# Mutating a helical minibinder against a DUF7716 domain-containing protein

The surface this minibinder covers on its target, a DUF7716 domain-containing protein, is rich in aspartate and glutamate, with hydrophobic side chains set among them. The 89-residue binder lays two helices across it.

Target sequence: MNFITIRDMLSNIENMPYSFFYLPAEHSSWTLDTQGVFSLEDEDILDDCDSNLPKQAIQEGWIPTLEKAEIEDIISVANNELDNPTLEDLFSSFVFYFENDAFLQYAN

Starting binder: NKKKQIKKEIFMSYLNKRKPIRIGVLAEAKAKVRARLAKLKAEKGPPTLEQKRAVAFKVLEEMRPVLDELLGKLEKEYEAAIAAVDAAQ

Modelled complex:
């Protein structure tokens, strides 16, 4: 499994697995350059299986954030409300959705 | 621009309904995996990681058309709602 930044994840979501994106637990420190990793697709349905995450993610206590489908929905909302959403717009929506379990609604 | 606001509300409702569907299908998949692993354990002893993943993969393959059908019905409702707004004068 390859580490990717939030920037690359948001820019290339269509090529990501249908699983959860894991990030360092301290979400107040996330930026577009923060590295994360997607879990394997079957990890979510096996109750008693060891994690398939890289050792660094396990040792540092990385947490599941959003799954691919939720991230795709965030991008869809941004494109529906803005003519040309920036990566900062998408990042703000990603963090908002993680914190509130709801889509960020852009002003206007 | 009442049409734009109405369409936004319909779109947001559509997206918010997709998540419970995915959660429900995942819960069913977990239950099927649990049942099949219990049967495998009873017949052949504790399953290996490879056996657990094979069970999970097969269940995910079986549940994909169930998920697609449920999401497809919801999408058709969404498209019809948008079309009705566009037809209104």
């Amino acid at each position: 499994m390859n580490f990717i930044t939030i920037r690359d994840m948001l820019s290339n979501i269509e090529n990501m697995p249908y699983s959860f994106f894991y990030l360092p637990a301290e979400h107040s420190s996330w930026t577009l350059d923060t590295q994360g990793v997607f879990s394997l697709e079957d990890e979510d349905i096996l109750d008693d299986c060891d994690s398939n995450l890289p050792k660094q993610a396990i040792q540092e206590g990385w947490i599941p954030t959003l799954e691919k489908a939720e991230i795709e929905d965030i991008i869809s909302v941004a494109n529906n409300e803005l003519d040309n959403p920036t990566l900062e717009d998408l990042f703000s929506s990603f963090v908002f959705y993680f914190e509130n379990d709801a889509f960020l609604q852009y002003a206007n | 621009n009442k049409k734009k606001q109405i369409k936004k509300e319909i779109f947001m409702s559509y997206l918010n309904k997709r998540k419970p569907i995915r959660i429900g299908v995942l819960a069913e998949a977990k239950a099927k995996v649990r049942a099949r692993l219990a049967k495998l354990k009873a017949e052949k002893g504790p399953p290996t990681l490879e056996q657990k993943r094979a069970v999970a993969f097969k269940v995910l393959e079986e549940m994909r058309p169930v998920l697609d059908e449920l999401l497809g019905k919801l999408e058709k409702e969404y498209e019809a709602a948008i079309a009705a707004v566009d037809a209104a004068q």

All structures and binding effects here are computed, with no experimental measurement behind them. Each candidate is made from the running best, initially the starting binder, and compared with it.

## R34K

Binder R34, in helix 1, forms a salt bridge with target D47. Shortening it to lysine is predicted to impair binding. The candidate cannot be placed reliably on the target, so its contacts are unknown. Since the charge is preserved, arginine's reach or its broad guanidinium group may be what matters.

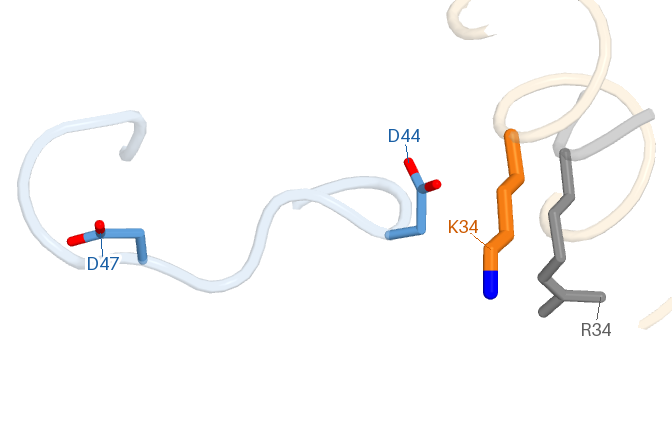
R34K near target D44 and D47, with the old side chain gray, the new one orange and target residues blue. Only one of the repeated predictions is pictured each time, with dashes for its possible hydrogen bonds; the description keeps to bonds found in a majority of the models.

## F57R

F57, in binder helix 2, has no consistent partner on the target. With arginine here, the modelled interaction gets stronger, and the mutation is kept. R57 lies against target D42 and forms a salt bridge with it, while binder R34 and A56 gain packing against target D47 and D42, respectively. A positive side chain probably suits these acidic surroundings better than an aromatic ring.

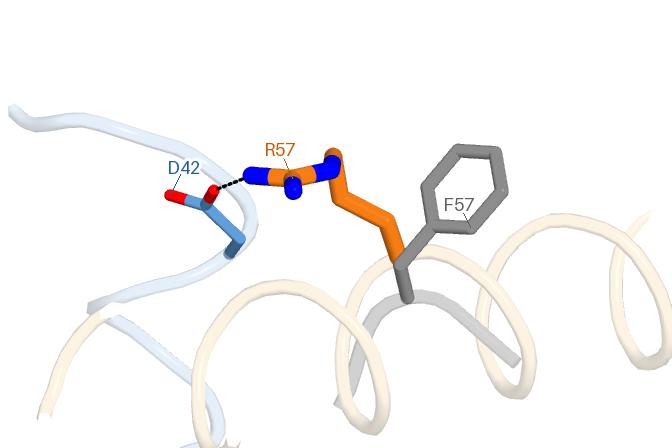
F57R beside target D42.

## L26K

In binder helix 1, L26 only grazes target I45. Lysine is predicted to improve binding and joins the running best. K26 rests against I45 and forms a salt bridge with target D44. Lysine may suit the site because it offers both a hydrocarbon stem for packing and a charged tip.

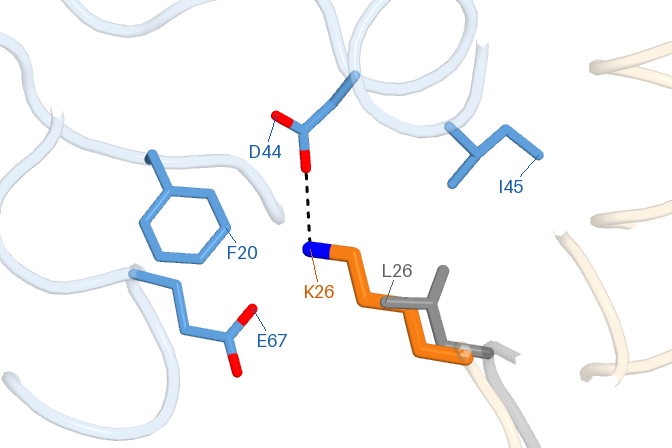
L26K among target F20, D44, I45 and E67.

## L37N and L49R

Two binder leucines change together: L37 in helix 1, which brushes target L46, and L49 in helix 2, which brushes target E43 and C49. The pair is predicted to destabilize the complex and is dropped. N37 hydrogen-bonds to target D47 and R49 to the backbone of target D50, but binder K30 and V33 lose their packing on target I45, as does binder K52 on L46. That loss may outweigh the new polar contacts, though neither mutation can be blamed alone.

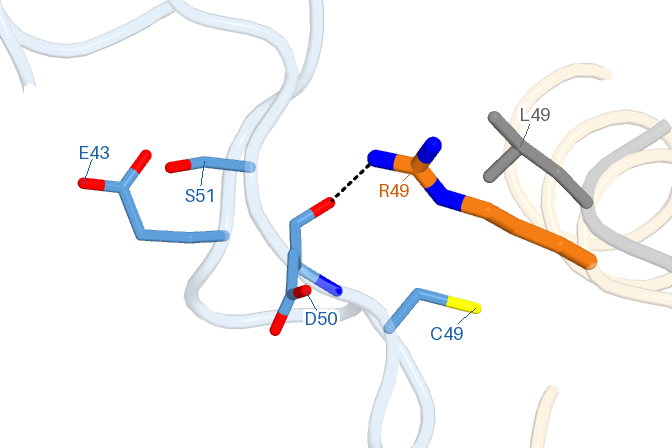
L49R with target E43, C49, D50 and S51.

## R34N and A56I

This candidate replaces binder R34, the partner of target D47, and binder A56, which sits in helix 2 against target D42, I45 and L46. The modelled interaction weakens, so neither mutation is retained. N34 makes no lasting contact. I56 keeps the alanine's neighbors, but binder R53 and L60 lose some packing. The missing arginine, the added bulk or both could be responsible.

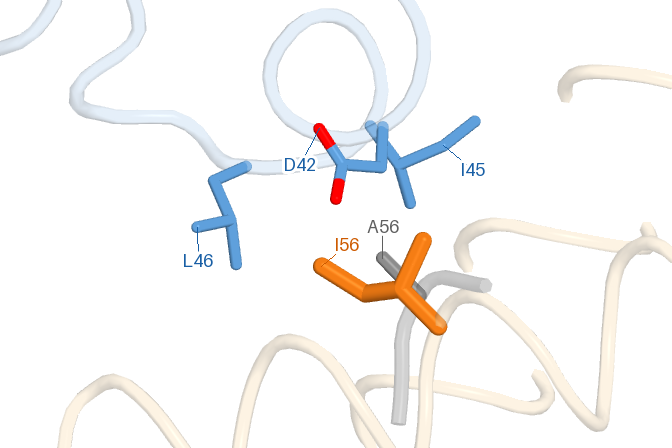
A56I against target D42, I45 and L46.

## K17S

Binder K17, in helix 1, makes no regular contact with the target. Serine leaves predicted binding about the same, and the running best stands. S17 finds no partner either, which likely explains the tolerance.

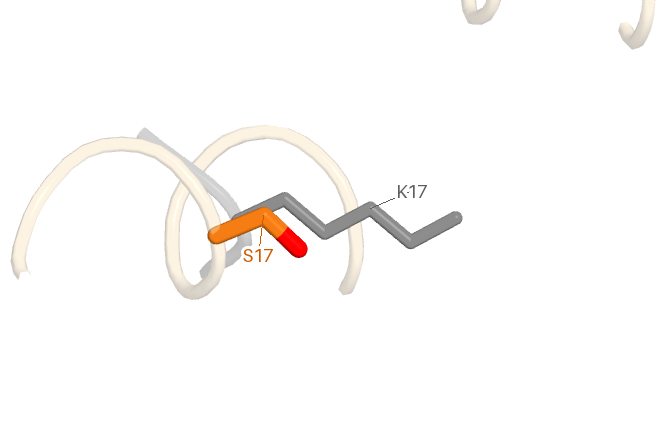
K17S, with no target residue near enough to draw.

## P46G

P46 lies in a binder loop and does not engage the target. Glycine makes no appreciable difference to the modelled interaction and is not adopted. G46 also stays out of contact, and any added backbone flexibility seems to matter little.

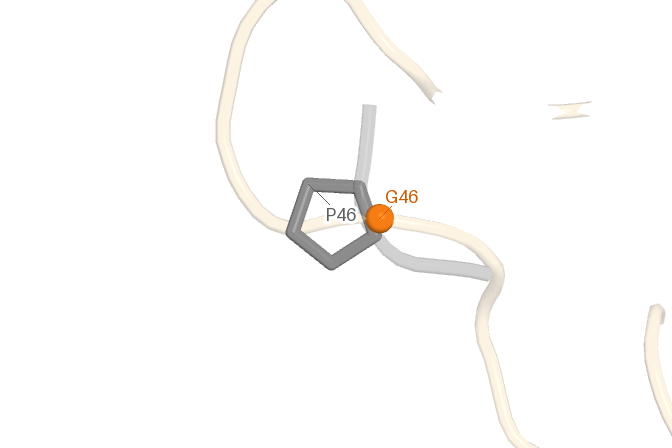
P46G, with no target residue within drawing range.

## A56V

Binder A56 now changes alone, putting valine against target D42, I45 and L46. This is predicted to impair binding, so alanine stays. V56 touches the same residues, yet binder R53 loses its hold on target E43 and binder R57 its packing against D42. The branched side chain probably crowds a tight spot and disturbs its neighbors.

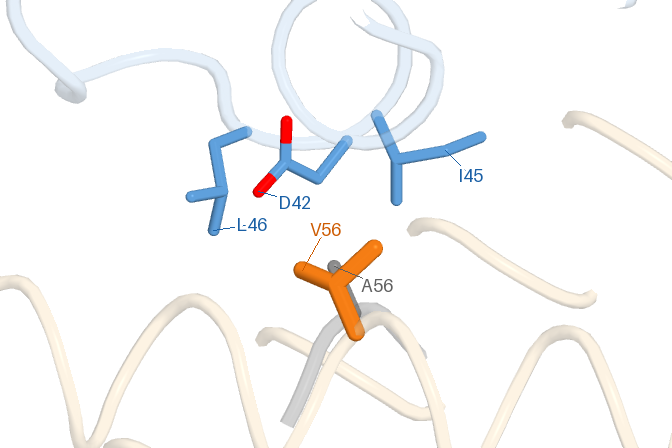
A56V with target D42, I45 and L46.

## K30M

Binder K30, in helix 1, leans on target I45. With methionine, the modelled interaction gets much weaker, and the candidate is set aside. No dependable bound arrangement emerges, so contacts cannot explain the drop. One possibility is that the acidic residues around I45 favor a polar tip here.

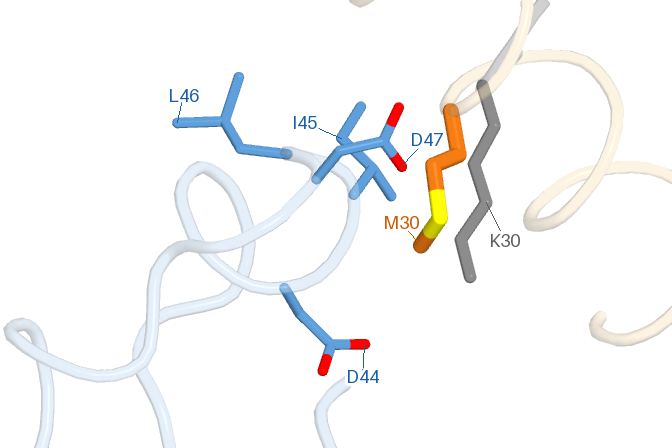
K30M overlaid on the earlier design's pose, with target D44, I45, L46 and D47.

## E61K

This mutation reverses the charge of binder E61, a helix 2 residue without a stable target contact. Predicted binding is essentially unchanged, and glutamate remains. K61 gains no partner, suggesting that extra positive charge does not help everywhere, even against an acidic target.

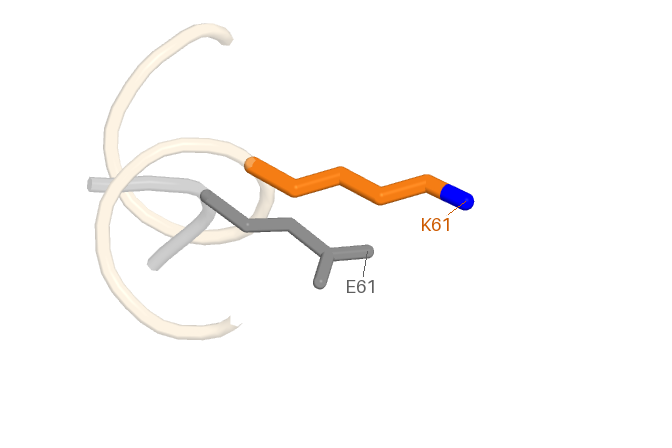
E61K, with no target residue close enough to show.

## R22Q

From helix 1, binder R22 forms salt bridges with target E67 and D73 and rests on A69. Glutamine is predicted to destabilize the complex and is not kept. Q22 merely skims A69 and D73, while binder M12 and K26 lose packing on target V77 and I45, respectively. A shorter, neutral side chain likely cannot replace a charge spanning both carboxylates.

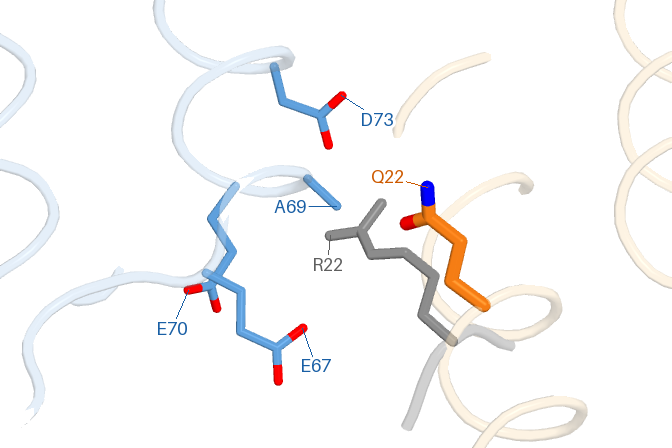
R22Q near target E67, A69, E70 and D73.

## K30N

Here binder K30, the neighbor of target I45, becomes asparagine. The modelled interaction holds about level, and the running best keeps lysine. N30 hydrogen-bonds to the backbone of I45 and to target D47. Set beside the methionine result, this suggests that polarity matters more here than positive charge.

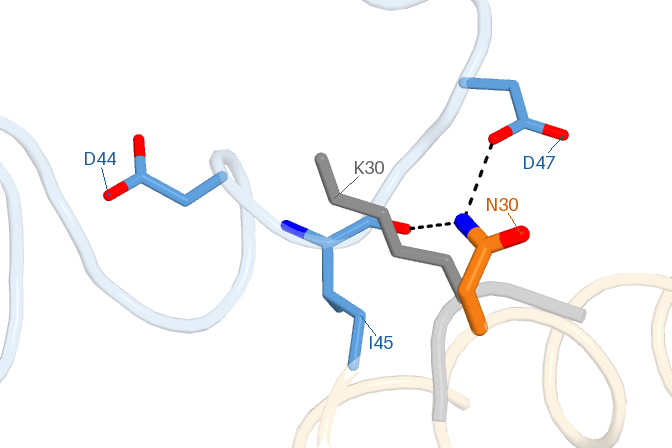
K30N with target D44, I45 and D47.

## A56E

Glutamate takes the place of binder A56 against target D42, I45 and L46. The mutation is predicted to impair binding and is discarded. E56 retains only L46, and binder R53 loses its salt bridge to D42 along with packing on target D42 and E43. Size is again a likely cause, perhaps compounded by repulsion from nearby acids.

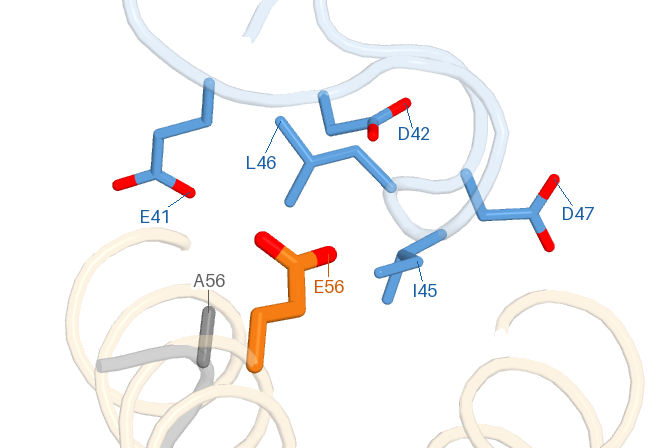
A56E among target E41, D42, I45, L46 and D47.

## K30L and K52H

Two binder lysines are replaced: K30, which contacts target I45, and K52 in helix 2, which contacts target L46. Together the mutations are predicted to destabilize the complex severely, so both lysines stay. The candidate's placement is too uncertain to assign contacts. Leucine's lack of polarity fits the pattern at position 30, but K52H may also contribute.

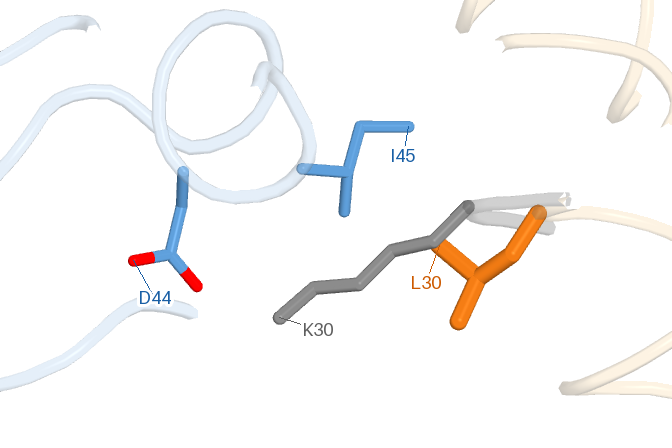
K30L superimposed on the earlier design's pose, beside target D44 and I45.

## L15E and R64W

Binder L15, in helix 1, lies against target D73 and F103, while binder R64, in helix 2, only just reaches target Y18. With both mutated, the modelled interaction strengthens, and this candidate becomes the running best.

W64 packs against Y18. E15 hydrogen-bonds to target S76 and touches V77 and F103, but brings its negative charge close to D73. Elsewhere, binder K8 loses its salt bridge to target E81, and binder F11 and K26 lose some packing. The aromatic contact plausibly outweighs these costs, although the pair does not isolate its effect.

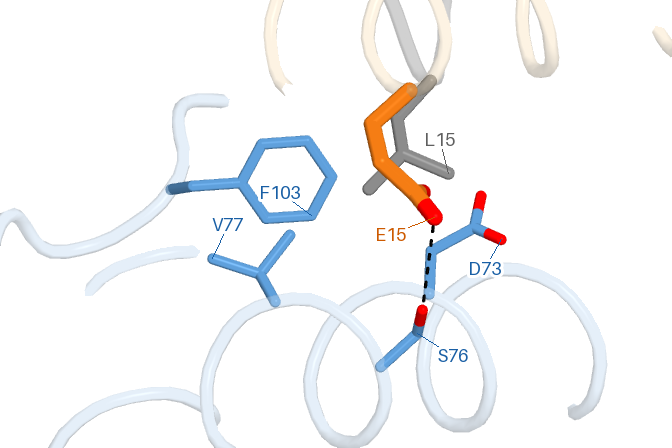
L15E with target D73, S76, V77 and F103.

## A56I

Isoleucine alone now replaces binder A56, which touches target I45 and L46 in the running best. The modelled interaction becomes far weaker, and alanine is retained. I56 contacts only L46, binder V33 loses I45, and binder R53 and R57 lose interactions with target D42. As with valine and glutamate, there appears to be too little room.

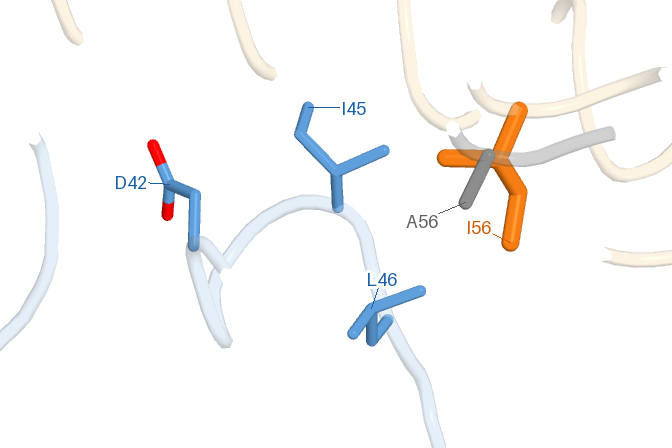
A56I beside target D42, I45 and L46.

## R57K

Binder R57 meets target D42 through both packing and a salt bridge. Swapping in lysine has little effect on predicted binding, and arginine stays. K57 holds no persistent contact, so the contacts do not explain this tolerance. The earlier gain from F57R may owe more to nearby positive charge, or to removing phenylalanine, than to one specific bridge.

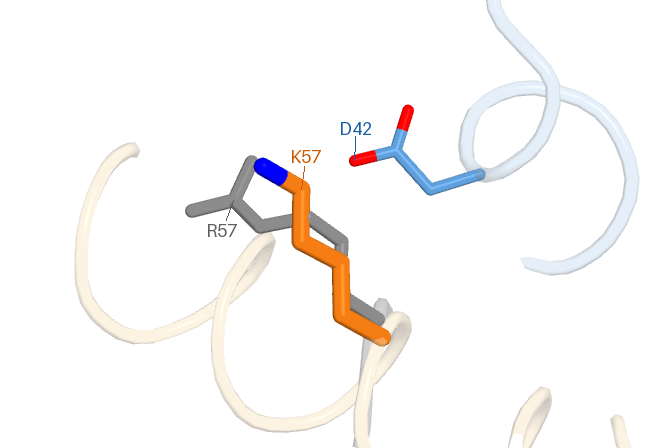
R57K next to target D42.

## E15M

Binder E15 hydrogen-bonds to target S76, touches V77 and F103, and sits near the like charge of D73. Methionine is predicted to stabilize the complex and is carried forward. M15 gives up the hydrogen bond but nestles against D73, V77 and F103, and binder R18 gains packing on D73. Relief of repulsion and a flexible hydrophobic fit probably both help.

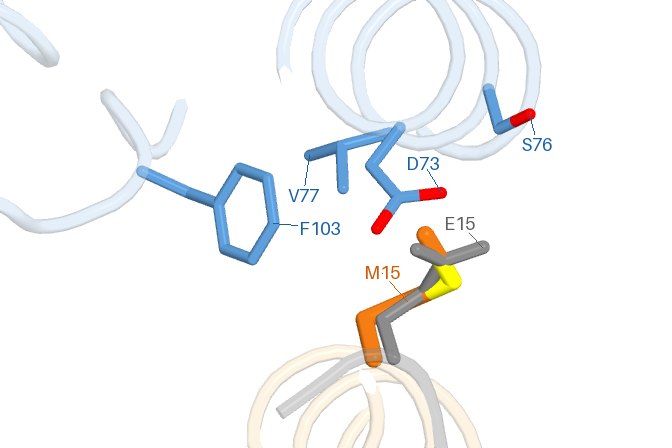
E15M among target D73, S76, V77 and F103.

## The resulting binder and what the target favors

The best design overall carries L15M, L26K, F57R and R64W relative to the start, and its modelled interaction is far stronger, with a confidently predicted interface.

Final binder: NKKKQIKKEIFMSYMNKRKPIRIGVKAEAKAKVRARLAKLKAEKGPPTLEQKRAVARKVLEEMWPVLDELLGKLEKEYEAAIAAVDAAQ

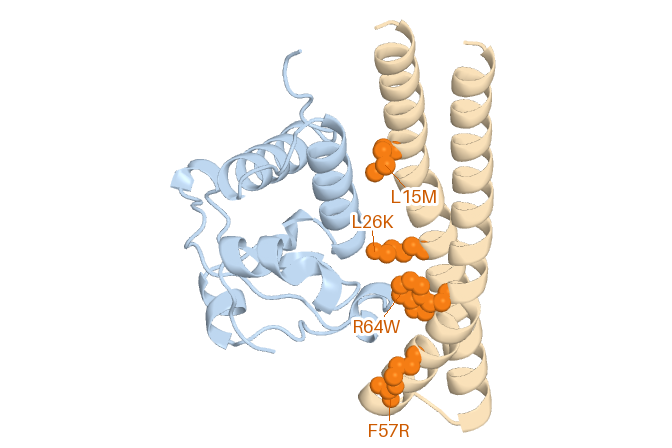
The whole final complex, with the target pale blue, the binder pale orange and side chains that differ from the start as orange spheres.

The predictions favor positive side chains positioned at the target's acids. In helix 1, binder K8 pairs with target E81, R18 with D73, K19 with E70 and D101, R22 with E67 and D73, K26 with D44 and E67, and R34 with D47. In helix 2, binder R53 pairs with target D42 and E43, and R57 with D42. Arginine is preferred over the alternatives tried at 22 and 34, whereas lysine serves about as well at 57.

Hydrophobic packing completes the modelled interface. Binder F11, M12 and M15 cover the patch around target V77 and F103, with methionine favored over glutamate at 15, though never compared directly with leucine. Binder V33, A56 and L60 gather around target I45, and binder W64, tested only in a pair, meets target Y18.

The predictions argue for keeping binder position 56 as small as alanine and position 30 polar. They disfavor an acid beside target D73, and new hydrogen bonds that come at the cost of broader packing on target I45 and L46. Mutations outside the contact surface, at binder positions 17, 46 and 61, bring no predicted gain.